# Reading the interface of a minibinder for CcsA

The target is a Xanthomonadaceae protein annotated as cytochrome c biogenesis protein CcsA, possibly a single domain of it. Its binding site combines loops with short helical stretches and faces a helical minibinder of 81 residues. Every structure and binding effect described here is a prediction from computation, not a measurement.

Target sequence: MRTTSSAGLPTGRVDAGEQAANVKSAATGQTCIDCHGAGGNVPLDPTYPKIGGQYRDYLAHALQAYRDGDREHALMSQQAVDLSDQQIADLAAYFAAQPSQLRDLRGAHDN

Starting binder sequence: PSLEERIKAIAEKFKLSENYKEALLNIKKMADTKKEKKILEQLLDAFEKAEGSAEEGLEEFKKNAPTDSDMPQAILKQLEQ

Computed backbone of the complex, before any changes:
Amino acid sequence: MRTTSSAGLPTGRVDAGEQAANVKSAATGQTCIDCHGAGGNVPLDPTYPKIGGQYRDYLAHALQAYRDGDREHALMSQQAVDLSDQQIADLAAYFAAQPSQLRDLRGAHDN
Amino acid sequence: PSLEERIKAIAEKFKLSENYKEALLNIKKMADTKKEKKILEQLLDAFEKAEGSAEEGLEEFKKNAPTDSDMPQAILKQLEQ
Repeated sequence: MRTTSSAGLPTGRVDAGEQAANVKSAATGQTCIDCHGAGGNVPLDPTYPKIGGQYRDYLAHALQAYRDGDREHALMSQQAVDLSDQQIADLAAYFAAQPSQLRDLRGAHDN
Repeated sequence: PSLEERIKAIAEKFKLSENYKEALLNIKKMADTKKEKKILEQLLDAFEKAEGSAEEGLEEFKKNAPTDSDMPQAILKQLEQ
């Protein structure tokens, strides 16, 4: 039986991830979209990160870590606590497939 | 100085676009473990030591980035798009 840090999850499914992103957590009563906004790029609070277009493996491992307690955040730990491995993979696939809001970052000057 | 203050100073040093500054601040919002904060500090150290451009600092960070974390790739995903 083999487990890797990036491959311990089933294949993520973008359509299922979209559905999962809109399901209310039993622990918080909120969805992923309630806090991170459409596509993960309209955060409800300035302190929440934009996650649309982010590296898929980072998203998946962050969610696993929040669920497992290796990563603590007052809101995200509660949001992740009941996620299955399939849901984590699906959510990571969905948000990674979204457009990024942080584009055109090359260069040191405003155009 | 705080990480946010360091980011603001780096943005002024290189006259970074608002979008680039926002990407750095977004990386700070993501970095909530000790390891990730250390990796962010490595990025900021590289920018602070760079003399010519922000791109020079980013390339130096890439040479020395830890390989046992997803955080460097997450950083590059945001800064090189």

The site spans target residues P46 to H73, with a second patch from S100 to L105. Each candidate is made from and compared with the current lead, initially the starting binder. All mutations are in the binder.

## 1. A23→S

Binder A23, in helix 2, grazes target L102 and L105. What does adding a hydroxyl do?

The mutation is predicted to be neutral and is not kept. Serine still brushes L102, and the position is probably too peripheral for so small a change to matter.

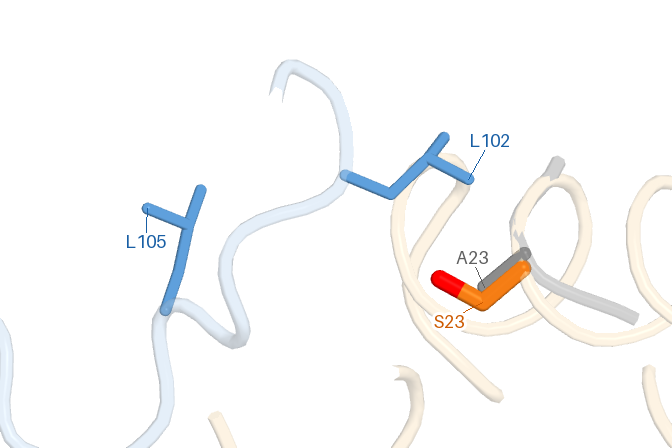
A23→S beside target L102 and L105, with the old side chain gray, the new one orange and target residues blue. Only one of the repeated predictions is pictured each time, with dashes for its possible hydrogen bonds; the description keeps to bonds found in a majority of the models.

## 2. E36→L

In helix 3, binder E36 rests against target Y58, hydrogen-bonds to it and forms a salt bridge with target R71. How does leucine compare?

It is predicted to be harmless, and the lead stands. Leucine lies against R71 without either polar bond, while binder M30 and M71 lose contacts with Y58. Nonpolar contact with the arginine may compensate.

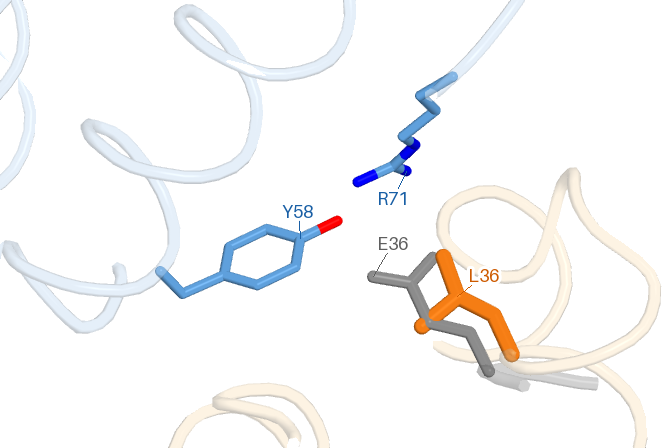
E36→L with target Y58 and R71.

## 3. E22→M

Binder E22, in helix 2, only skims target L102. What happens with methionine there?

The modelled interface is about as good as before, so E22 stays. Methionine also just skims L102, apparently finding little surface to bury.

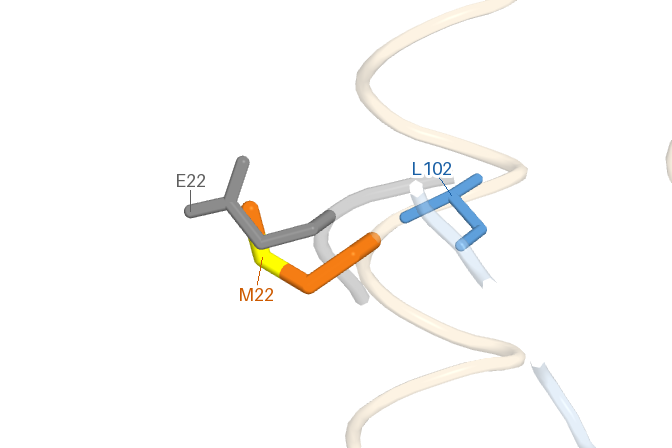
E22→M near target L102.

## 4. D70→L

Binder D70, in helix 5, sits against target Y55, D57, Y58 and H61 and hydrogen-bonds to H61. What follows from trading its charge for leucine?

The modelled interface improves, and this candidate becomes the current lead. Leucine keeps the same neighbours, although the H61 bond disappears, as does the bond from the binder's M30 backbone to Y58. A hydrophobic side chain probably suits these aromatic rings, and it removes a negative charge beside target D57.

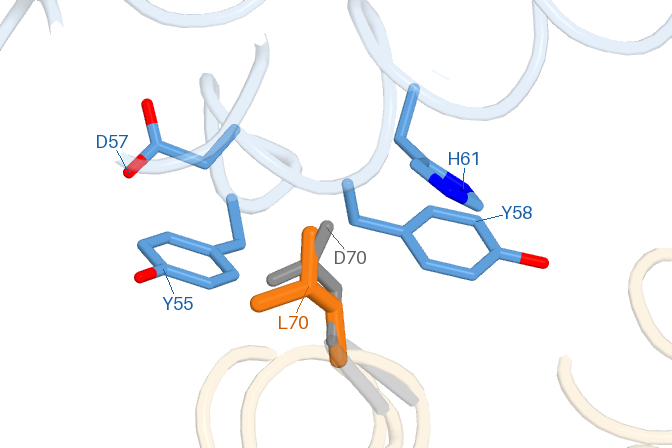
D70→L among target Y55, D57, Y58 and H61.

## 5. L70→E and M71→F

Binder L70 contacts target Y55, D57, Y58 and H61, and the adjacent binder M71 leans on Y58. How do glutamate and phenylalanine fare?

Together they are predicted to be deleterious and are dropped. Glutamate restores a hydrogen bond to H61 and phenylalanine still meets Y58, while binder Y20 loses target L105. Returning an acid beside D57 is a plausible cost, but the bulkier ring could also contribute.

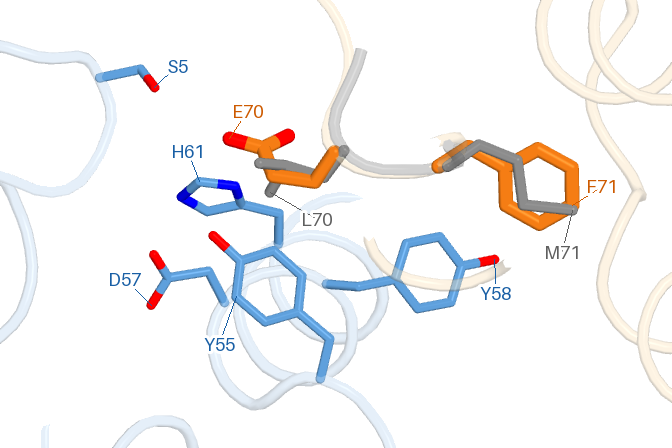
L70→E and M71→F with target S5, Y55, D57, Y58 and H61.

## 6. N26→W

Binder N26, in helix 2, nestles against target P49, K50 and L102 and hydrogen-bonds to the K50 backbone. What is the effect of tryptophan?

It is predicted to be severely harmful, and N26 stays. The binder can no longer be placed reliably, so the new contacts are unknown. A large ring likely cannot fit where the small amide reaches the target backbone.

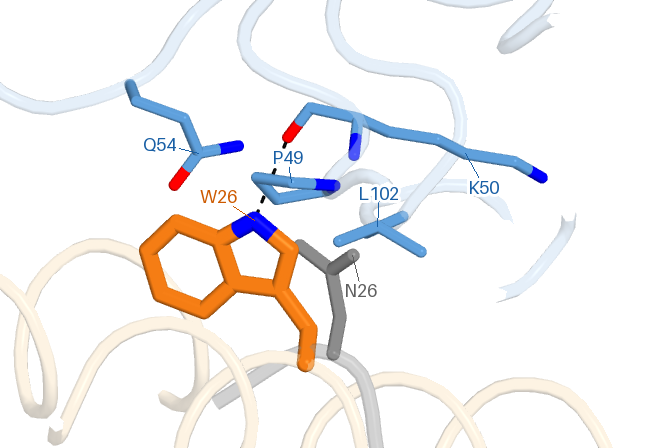
N26→W with target P49, K50, Q54 and L102.

## 7. E22→D

Binder E22 has only a glancing contact with target L102. Does shortening this acid matter?

The change is predicted to be neutral and is left behind. Aspartate makes the same faint contact, as might be expected at the rim of an interface.

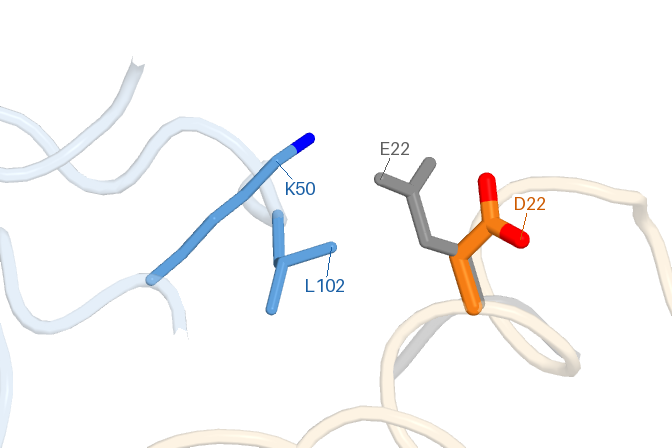
E22→D near target K50 and L102.

## 8. E22→L and D32→A

Binder E22 brushes target L102, while binder D32, in the loop after helix 2, hydrogen-bonds to target Y66 and forms a salt bridge with R71. What do two nonpolar replacements do?

The modelled interface deteriorates, so neither is kept. L22 has no lasting target contact, A32 touches R71 without either polar bond, and binder T33 loses R71. Since position 22 has tolerated other residues, losing the aspartate is the likelier cause, though it is not tested alone.

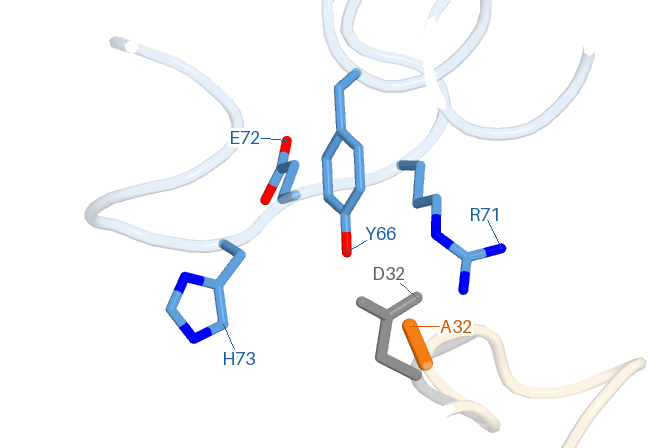
D32→A with target Y66, R71, E72 and H73.

## 9. N26→K and A54→V

Binder N26 bonds to the target's K50 backbone beside P49 and L102, and binder A54, in helix 4, grazes target A108. How does this pairing turn out?

It is predicted to be strongly deleterious and is discarded. No dependable arrangement of the complex emerges. Lysine may be too long for the asparagine's niche and would bring a positive charge near K50. That fits the tryptophan result, although valine may share the blame.

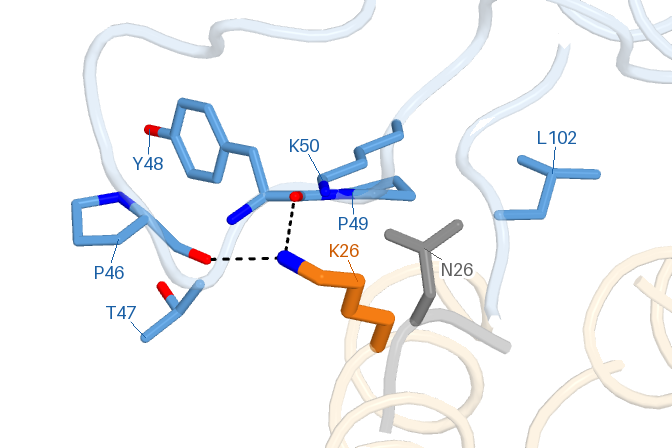
N26→K with target P46, T47, Y48, P49, K50 and L102.

## 10. N19→D

Binder N19, in helix 2, lightly touches target L102 and L105. What comes of turning its amide into an acid?

The mutation is predicted to be harmless, leaving the lead unchanged. Aspartate also brushes target R103 but forms no salt bridge, and binder Y20 loses target A108. These peripheral contacts seem to count for little.

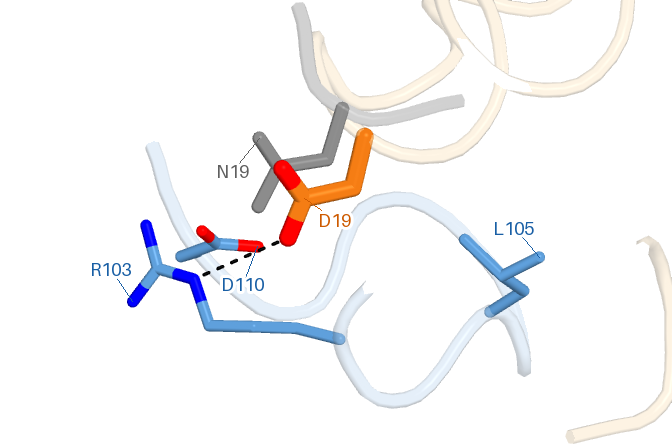
N19→D with target R103, L105 and D110.

## 11. E22→F and E55→G

Binder E22 skims target L102, and binder E55, in helix 4, rests on target G107 and hydrogen-bonds to its backbone. What results from adding a ring and removing a side chain?

The net effect is predicted to be neutral, and the pair is not adopted. F22 settles against target R103 and D104, while G55 has no persistent contact. Binder Y20 loses target L105 and A108, and binder Q81 loses a backbone bond to L105. Gains and losses may cancel, or all may be minor.

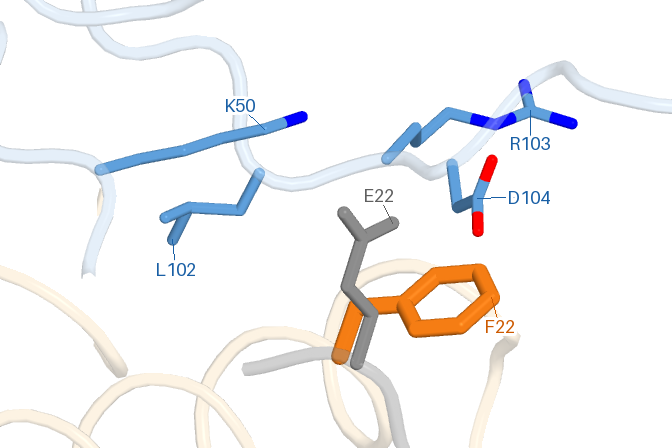
E22→F with target K50, L102, R103 and D104.

## 12. K29→V

Binder K29, in helix 2, lies along target T47 and P49 and hydrogen-bonds to the P46 backbone. How does a short, branched side chain do here?

Valine is predicted to be beneficial, and the candidate becomes the current lead. It contacts T47, P49 and now Y48, although the P46 bond and binder Q81's backbone bond to target L105 are lost. A compact nonpolar group probably covers this loop better than a flexible, charged lysine.

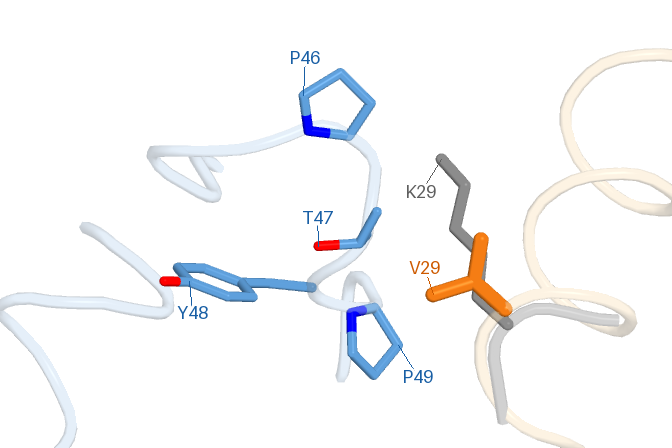
K29→V against target P46, T47, Y48 and P49.

## 13. A54→M and A74→T

Binder A54 now has no consistent target contact, while binder A74, in helix 5, sits against target Y58. What happens when both grow?

The modelled interface holds about level, so both alanines stay. M54 reaches target H109, and T74 keeps the Y58 contact. Binder M30 gains target Q54 and a backbone bond to Y58, binder E55 bonds to H109, and binder K77 loses Q54. The contacts do not explain why these additions bring no clear benefit.

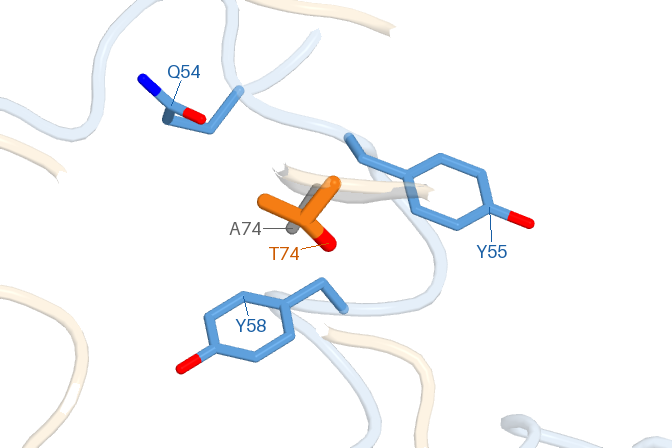
A74→T with target Q54, Y55 and Y58.

## 14. E55→D and A74→K

Binder E55 now just grazes target A108, and binder A74 faces the ring of target Y58. How do aspartate and lysine compare?

The modelled interface deteriorates sharply, and the pair is dropped. The binder's placement becomes too uncertain to read contacts from. Position 55 accepted glycine in an earlier pair, so suspicion falls on lysine, which may be too long and charged for a space that admits alanine or threonine. That remains an inference.

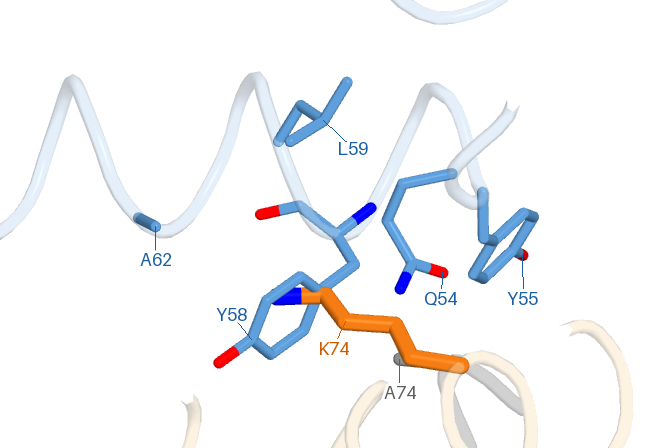
A74→K laid onto the earlier design's pose, with target Q54, Y55, Y58, L59 and A62.

## 15. Q81→K

The binder's terminal residue, Q81, hydrogen-bonds to target S100 and leans on R103. What does a positive side chain do here?

Lysine is predicted to be harmful, so Q81 remains. Both contacts vanish, leaving only a faint touch on target D104. Repulsion from R103 may push the lysine away from where the neutral amide sat.

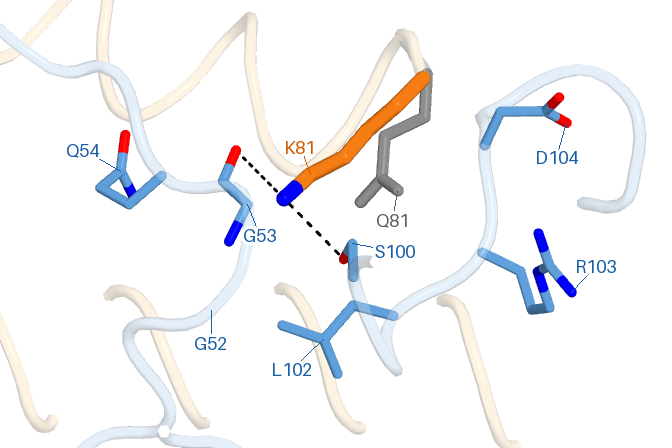
Q81→K with target G52, G53, Q54, S100, L102, R103 and D104.

## 16. E22→S and M30→L

In helix 2, binder E22 now has no stable target contact, while binder M30 lies against target P49 and Y58 and bonds through its backbone to target R71. What do serine and leucine bring?

The pair is predicted to be helpful and becomes the current lead. S22 brushes target K50, and L30 retains the methionine's contacts. The less flexible leucine may fit better between proline and tyrosine, but the contacts do not explain the gain, and neither mutation is tested alone.

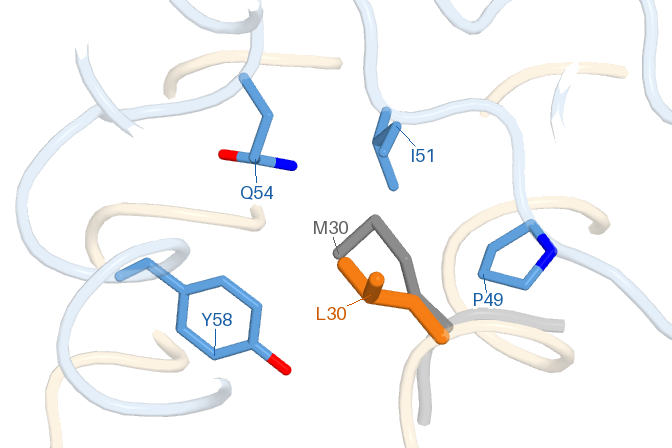
M30→L with target P49, I51, Q54 and Y58.

## The resulting design

The best design carries E22→S, K29→V, M30→L and D70→L. It is predicted to be far better than the starting binder, and its interface is modelled with confidence.

Final binder sequence: PSLEERIKAIAEKFKLSENYKSALLNIKVLADTKKEKKILEQLLDAFEKAEGSAEEGLEEFKKNAPTDSLMPQAILKQLEQ

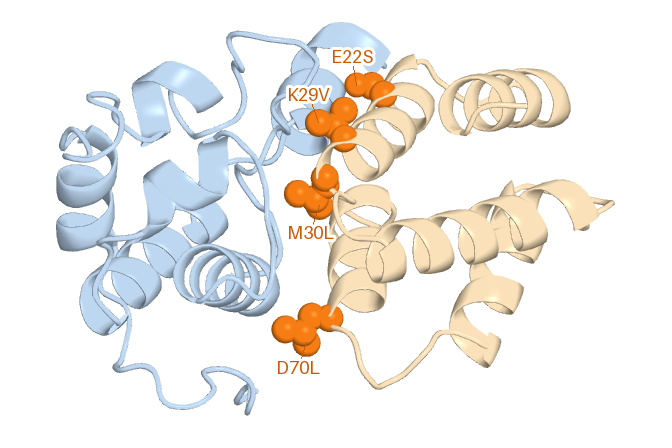
The whole final complex, with the target pale blue, the binder pale orange and side chains that differ from the start as orange spheres.

## What this target wants from a binder

The predictions favor nonpolar cover for the target's T47–P49 loop and the aromatic patch around Y58. Valine at binder position 29 and leucine at 70 each improve the modelled interface despite sacrificing a hydrogen bond. Leucine at 30 fits the pattern, though its own contribution is unresolved. Binder M71 and a small residue at 74, alanine or threonine, complete the contact with Y58.

The predictions also favor keeping particular polar groups: binder N26 at the target's K50 backbone, and probably D32 at target Y66 and R71. Glutamine is preferred to lysine at binder position 81, although its contacts do not persist in the final model. Binder E36 bonds to Y58 and R71 but appears replaceable by leucine, and the rim positions 19, 22 and 23 seem tolerant.

The clearest things to avoid are tryptophan at binder position 26 and lysine at 81. Paired mutations also caution against lysine at 26 or 74, an acid at 70, and removing the acid at 32.